# Nanobody design review: a bacterial antitoxin

A loop phenylalanine stands out on the target, a bacterial antitoxin: the starting nanobody gathers side chains from CDR1, CDR2 and its framework around this ring.

Target sequence: MLRREYKLFKSVENRNALTVLYNREDYKIITTFMITEVTDFYLDVREALESVISGSMEEYAFDGNLLGIEIGKEITEVYFQFEEEILGGPCFIPTNELYKLVLEWKEMEDKMHRGEDIFPVILED

Starting nanobody: QVQLVESGGGLVQAGGSLRLSCAASGFTDNDLLMAWFRRAPGKEREFVAYITIKSGTTEYTDSVKGRFTISRDHAKNTVSLQMNSLRPEDTAVYYCAKVFSEYGAVQIYWGQGTRVTVSA

Here is the predicted structure of the unmutated complex.
């Protein structure tokens, strides 16, 4: 069962920002992916995942500012583009699971931007 | 409160040299590395070089190896990029960045950039 805790924190610019904590140590890089890549490239990330899930593509690679993903039909690799030894990773996550988490992140991010006073939010499956 | 201030950009002829500097307000145990990125006209931002905070390990993108040197002055919290044998294709806005770990994730903070123009 994957536990997800969505919390607000103050960014270096002293603005509210969103993070998510997972109950899996190997998912720390997934948190980085949400904060750094999904925030900036949500549509590109969503469409890449959907293209492989739907079968339109056998596989797809997407590189963001700091991380990249290699999307396979069943498993997606999430990795740092440089210095993995220090920064960590890679993570191999079920493609459908990553897709659900990306959609959920966007939903929570939209709620934060609307000013909804719901945080922290704890979800479990 | 956290600031990265780049300096040293300018106009230089091909074959020349420039030294970029990035002043940070300070480093903590959460800070992992400092990096330079660049964005050429009409292109996406690309990695140039990094130096790790604890060990001083450096890496460079292939196109600048042997020409650029990243270094750190521990006493002044400054990271520098020495750029030698400059080429017109090095023309870009150069960004300093700090990579750190906080709130359960690795994050990046960007400087505002300094312009480098290399003329033929």
């Amino acid at each position: 069962m994957l536990r997800r805790e969505y919390k607000l924190f103050k960014s270096v610019e002293n603005r509210n920002a969103l993070t998510v904590l997972y109950n899996r140590e190997d998912y720390k890089i997934i948190t980085t992916f949400m904060i750094t890549e999904v925030t900036d490239f949500y549509l590109d990330v969503r469409e890449a995942l959907e293209s492989v899930i739907s079968g339109s593509m056998e596989e797809y690679a997407f590189d963001g500012n700091l991380l990249g993903i290699e999307i396979g039909k069943e498993i997606t690799e999430v990795y740092f583009q440089f210095e993995e030894e220090i920064l960590g990773g890679p993570c191999f996550i079920p493609t459908n699971e990553l897709y659900k988490l990306v959609l959920e992140w966007k939903e929570m991010e939209d709620k934060m931007h609307r000013g909804e006073d719901i945080f922290p939010v704890i979800l479990e499956d | 409160q956290v600031q990265l201030v780049e300096s040293g950009g300018g106009l230089v002829q091909a074959g020349g040299s420039l030294r970029l500097s990035c002043a940070a307000s300070g480093f903590t145990d959460n800070d992992l590395l400092m990096a330079w990125f660049r964005r050429a006209p009409g292109k996406e931002r690309e990695f140039v070089a990094y130096i790790t905070i604890k060990s001083g390990t450096t890496e460079y993108t292939d196109s600048v190896k042997g020409r650029f040197t990243i270094s750190r002055d521990h006493a002044k919290n400054t990271v520098s990029l020495q750029m030698n044998s400059l080429r017109p294709e090095d023309t870009a806005v150069y960004y300093c960045a700090k990579v750190f770990s906080e709130y359960g994730a690795v994050q990046i903070y960007w400087g505002q950039g300094t312009r480098v123009t290399v003329s033929a």

Numbering runs sequentially along each chain, without an antibody scheme. The ring is target F82, while the binder's CDR3 reaches target strand residues F9 and F80, helix residues T31 and T32, and loop residues V12 and E13. All structures and binding effects here are computed predictions rather than laboratory measurements. Each candidate makes swaps in the template, the best binder design so far.

## 1. V106I

The V106I swap leaves the binder's predicted affinity about the same. Like valine, isoleucine at this CDR3 position rests against target F80 and hydrogen-bonds through its backbone to target T32. The extra carbon finds no new partner, binder Y109 loses touch with target E13, and the starting design remains the template.

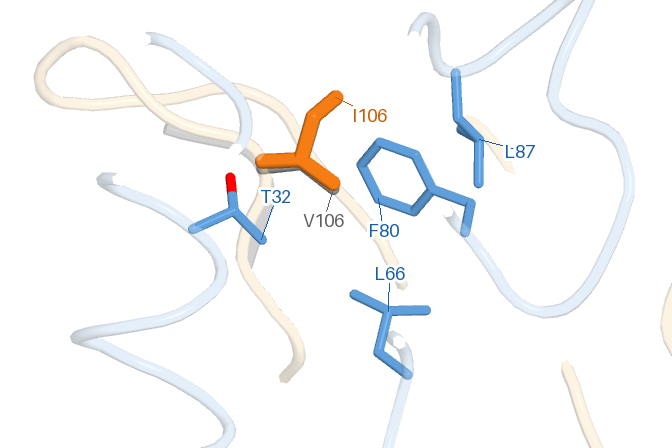
V106I, with the old side chain gray, the new one orange, and target T32, L66, F80 and L87 blue. Only one of the repeated predictions is pictured each time, with dashes for its possible hydrogen bonds; the text follows the consensus of the predictions, so the two can differ.

## 2. V106I+Q107L

With V106I+Q107L included, the binder is expected to track the template closely. I106 behaves as before, while position 107 trades a glancing contact with target F9 for leucine packing against target I35. That hydrophobic pairing brings no net gain, so neither swap is kept.

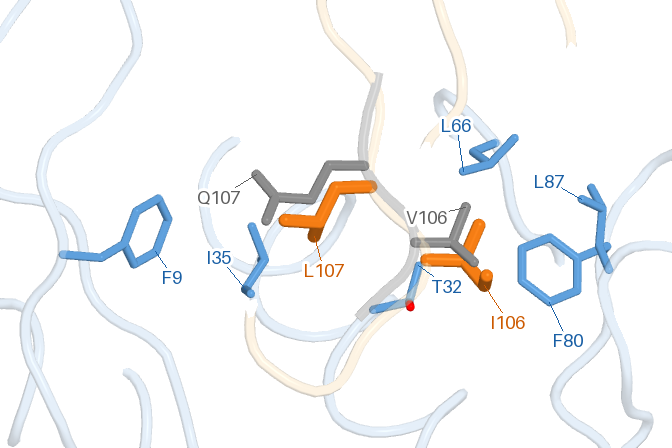
V106I+Q107L beside target F9, T32, I35 and F80.

## 3. A105R+Q107R

Against the template, A105R+Q107R is predicted to make a poorer binder. Originally A105 sits against target T31 and T32, and Q107 grazes target F9; the candidate cannot be placed reliably. Long, charged side chains may fit badly beside this helix, though neither swap is isolated. Both are dropped.

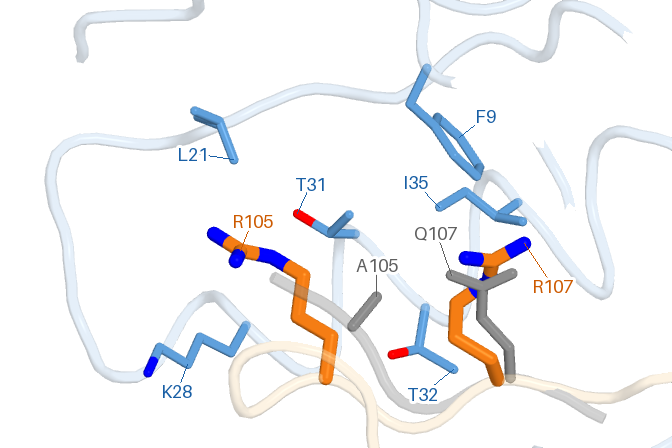
A105R+Q107R near target F9, K28, T31 and T32.

## 4. L33F+G104D

The L33F+G104D change increases the binder's predicted affinity. In CDR3, G104 only brushes target L21, K28 and T31, whereas aspartate forms a salt bridge with that lysine. In CDR1, leucine's packing against target F82 and L87 gives way to light phenylalanine contact with target L66 and L87.

Binder V99 and F100 also settle against target L66 and V12 respectively, while the backbone of binder Y103 loses its hydrogen bond to target T19. Charge pairing and shifted packing could both contribute. The swaps enter the template together.

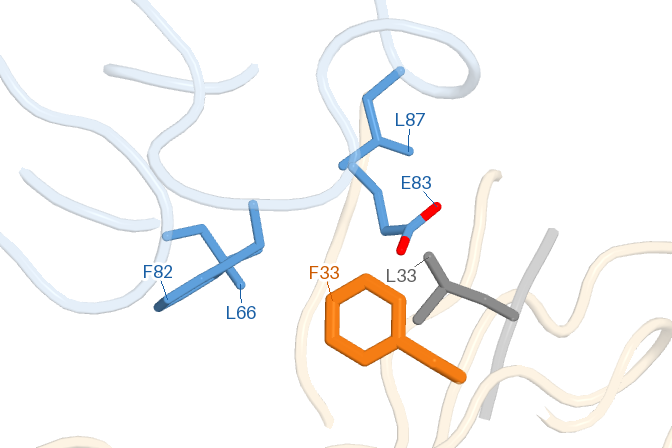
L33F among target L66, F82, E83 and L87.

## 5. V99D

With V99D in place, the binder is expected to fall far short of the template. Valine lies against target L66, and with aspartate no dependable binding arrangement emerges. Burying a carboxylate against leucine probably costs hydration without supplying a polar partner. V99 stays.

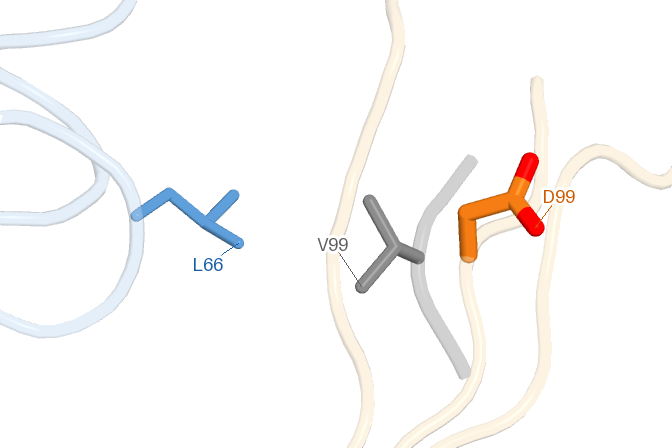
V99D, laid onto the earlier design's pose, beside target L66.

## 6. T52D+V106R

Relative to the template, T52D+V106R is predicted to give a much poorer binder. T52 in CDR2 touches target E83, and V106 meets target T32 and F80; their replacements' contacts are uncertain. Aspartate may repel the glutamate, arginine may disrupt hydrophobic packing, or both. The template stands.

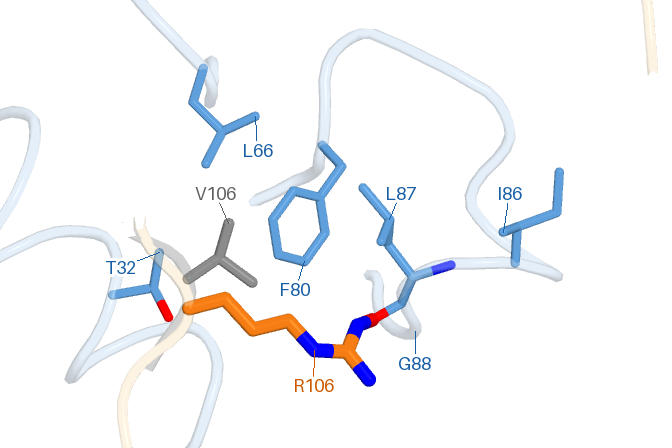
V106R amid target T32, L66, F80, I86 and L87.

## 7. L32M+I108W

The L32M+I108W change sharply decreases predicted affinity. Binder L32 only skims target L87, while I108 nestles against target N65 and L66. The candidate has no trustworthy placement. Tryptophan may be too bulky there, but methionine's share is unknown, and both are discarded.

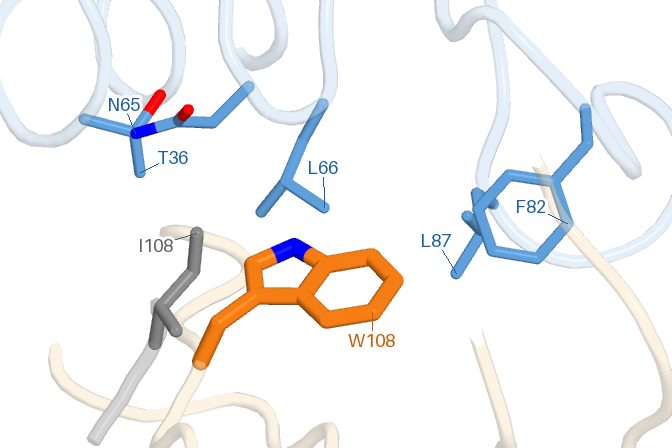
I108W near target T36, N65, L66 and F82.

## 8. Y50F+Y109W

Carrying Y50F+Y109W, the binder is expected to underperform the template. F50 still meets target F82 and E83 but lacks the hydroxyl that bonds to the latter. W109 keeps target V12 and loses target E13. Elsewhere, binder F100 leaves target V12 and D104 gains target L21. Weaker engagement of the glutamates plausibly explains the decline, and both tyrosines stay.

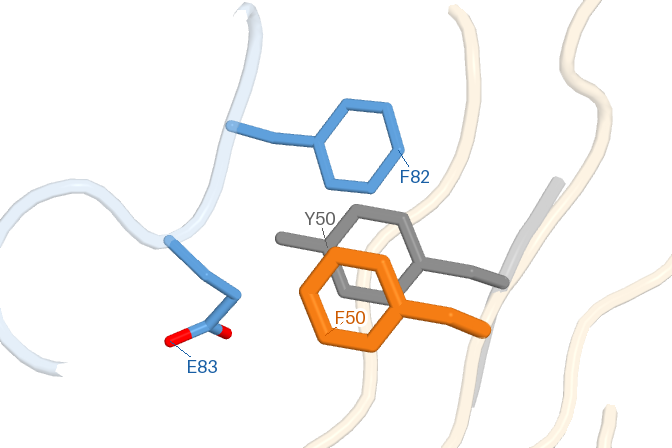
Y50F beside target F82 and E83.

## 9. Y103I

Against the template, Y103I is predicted to leave binding essentially unchanged. Isoleucine preserves tyrosine's contact with target F9 and adds target T19, while binder A105 loses target T32. An aromatic ring seems unnecessary here, but the swap is not adopted.

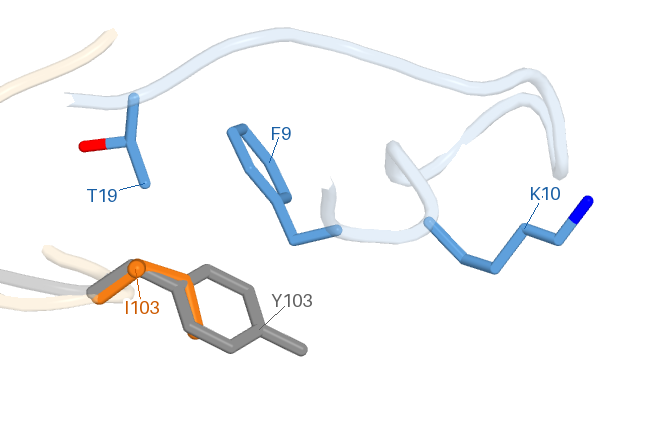
Y103I alongside target F9, K10 and T19.

## 10. E102Y

The E102Y swap raises the binder's predicted affinity. Glutamate at this CDR3 position has no stable partner. Tyrosine lies across target F9, S11 and V12 and hydrogen-bonds to the backbone of target K10. It likely helps by covering the end of this strand while satisfying a backbone polar group. Y102 joins the template.

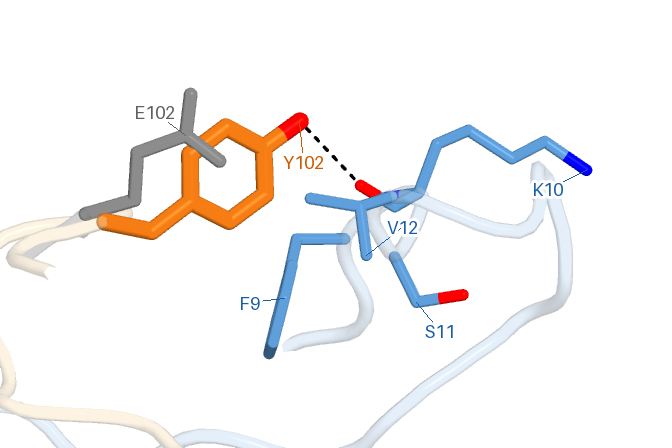
E102Y beside target F9, K10, S11 and V12.

## 11. Y103E

With Y103E included, the binder is expected to keep pace with the template. Glutamate touches target F9 as tyrosine does, presumably through its methylene groups, leaving the charge exposed to water. The template keeps Y103.

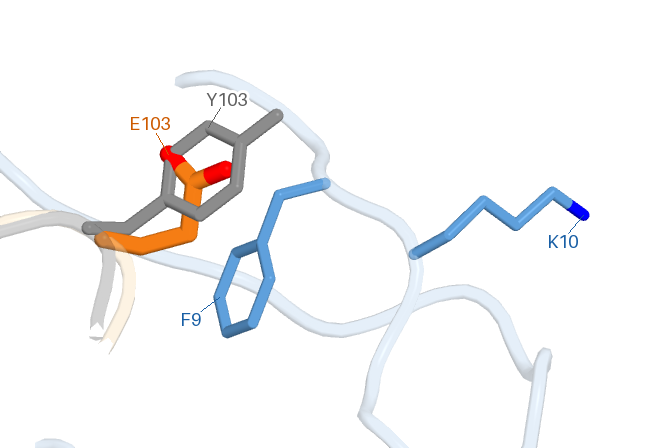
Y103E next to target F9 and K10.

## 12. F33L+Y103E

Compared with the template, F33L+Y103E is predicted to give a similar binder. F33 by now contacts target L66, F82 and E83, of which leucine retains only F82. E103 holds target F9, binder T52 gains target I86, and D104 loses its packing against target K28. These shifts may offset one another, and neither swap is retained.

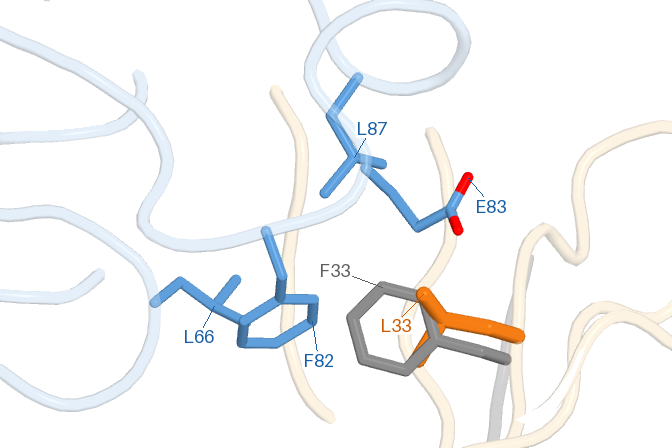
F33L among target L66, F82, E83 and L87.

## 13. V99I+Y103E

The V99I+Y103E change makes little difference to predicted affinity. I99 and E103 preserve the contacts with target L66 and F9 respectively, and binder F33 adds target L87. Unlike aspartate, a slightly larger hydrophobic residue appears acceptable at 99. The template is unchanged.

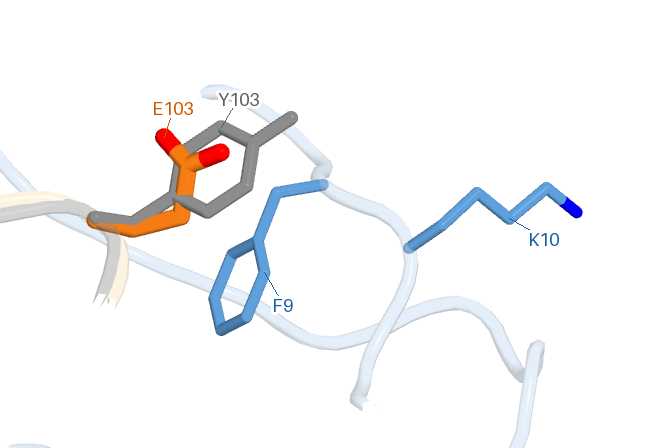
Y103E with target F9 and K10.

## 14. F33L+Y103L

With F33L+Y103L present, the binder is expected to trail the template. Position 33 again keeps only target F82, and 103 still touches target F9. Binder L32 and T52 gain target I86, and binder E44 moves away from the like-charged target D44, but Y102 loses target S11. That loss may matter, although the contacts do not clearly explain the difference from candidate 12. Both swaps are dropped.

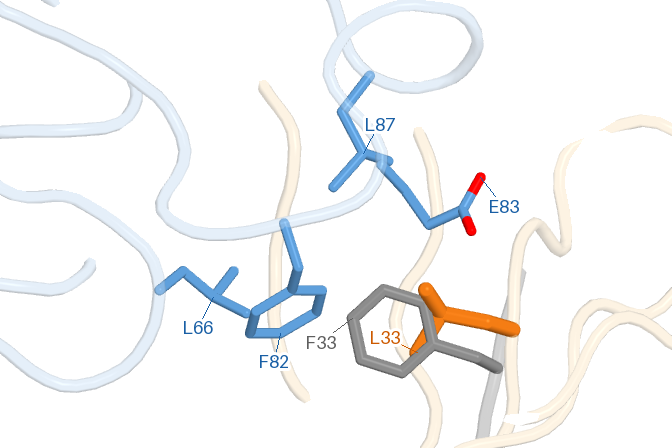
F33L near target L66, F82, E83 and L87.

## 15. Y102F+Y103S

Against the template, Y102F+Y103S is predicted to leave a weaker binder. Both positions keep target F9, but F102 loses target S11, V12 and the hydrogen bond to the K10 backbone. Binder D104 also loses packing against target K28. The missing hydroxyl at 102 is a likely cause, though serine's effect is not separated. The template stands.

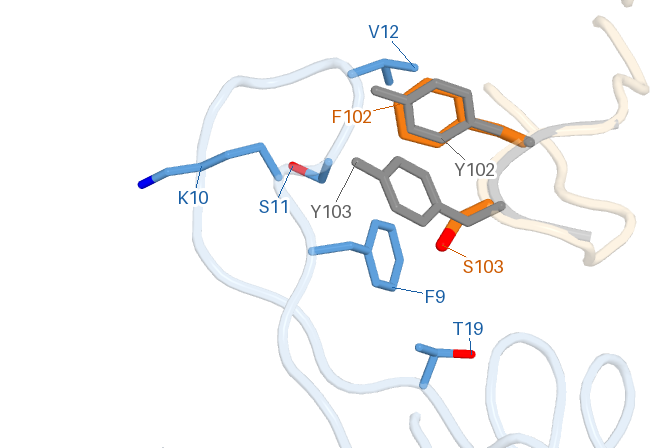
Y102F+Y103S along target F9, K10, S11, V12 and T19.

## 16. I53Y+Y103E

The I53Y+Y103E change increases predicted affinity. Neither residue at CDR2 position 53 makes lasting target contact, and E103 keeps target F9. Binder Y109 gains a hydrogen bond to target E13, binder E44 moves clear of target D44, and D104 loses packing against target K28. Since Y103E alone is neutral, I53Y appears to contribute, alone or in combination, by a route the contacts do not reveal. Both swaps are kept.

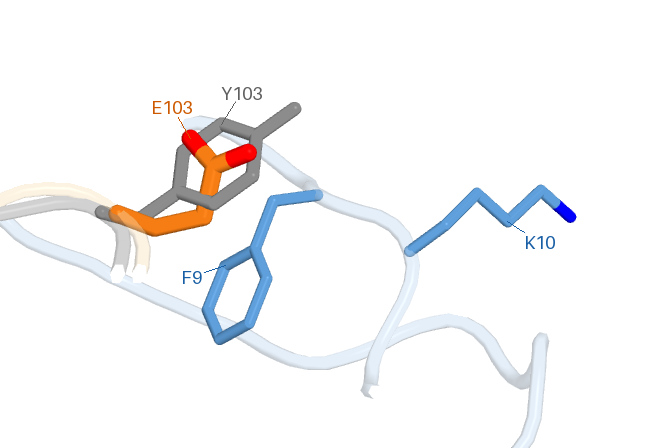
Y103E beside target F9 and K10.

## What the target asks of a binder

Candidate 16 is the best design overall. It carries L33F+I53Y+E102Y+Y103E+G104D and is predicted to bind far better than the starting nanobody.

Final sequence: QVQLVESGGGLVQAGGSLRLSCAASGFTDNDLFMAWFRRAPGKEREFVAYITYKSGTTEYTDSVKGRFTISRDHAKNTVSLQMNSLRPEDTAVYYCAKVFSYEDAVQIYWGQGTRVTVSA

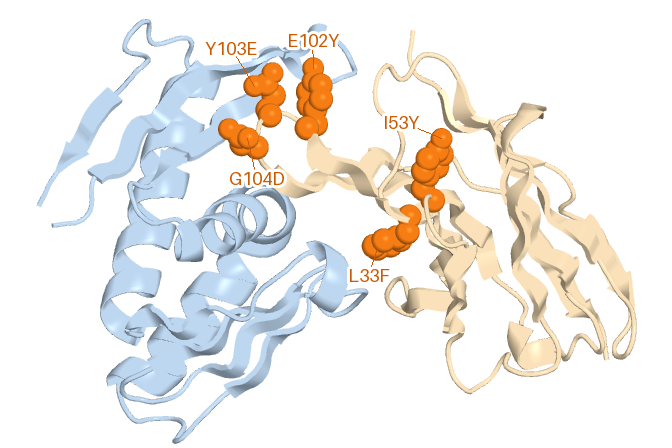
The whole final complex, with the target pale blue, the binder pale orange, and side chains that differ from the start as orange spheres.

The predictions most clearly favor tyrosine at binder position 102, covering target F9, S11 and V12 and bonding to the K10 backbone. They also favor keeping modest hydrophobic side chains at 99, 106 and 108, facing target L66 and F80, and tyrosines at 50 and 109, which pair ring packing with hydrogen bonds to target E83 and E13. Binder F33 with D104, and Y53 with E103, are favored as pairs. Position 103 is permissive, accepting tyrosine, isoleucine or glutamate.

The predictions strongly disfavor aspartate at 99, against target L66. On the less direct evidence of paired swaps, they also argue against arginines at 105 to 107, an acid at 52, tryptophan at 108, and giving up the tyrosine hydroxyls at 50, 102 and 109.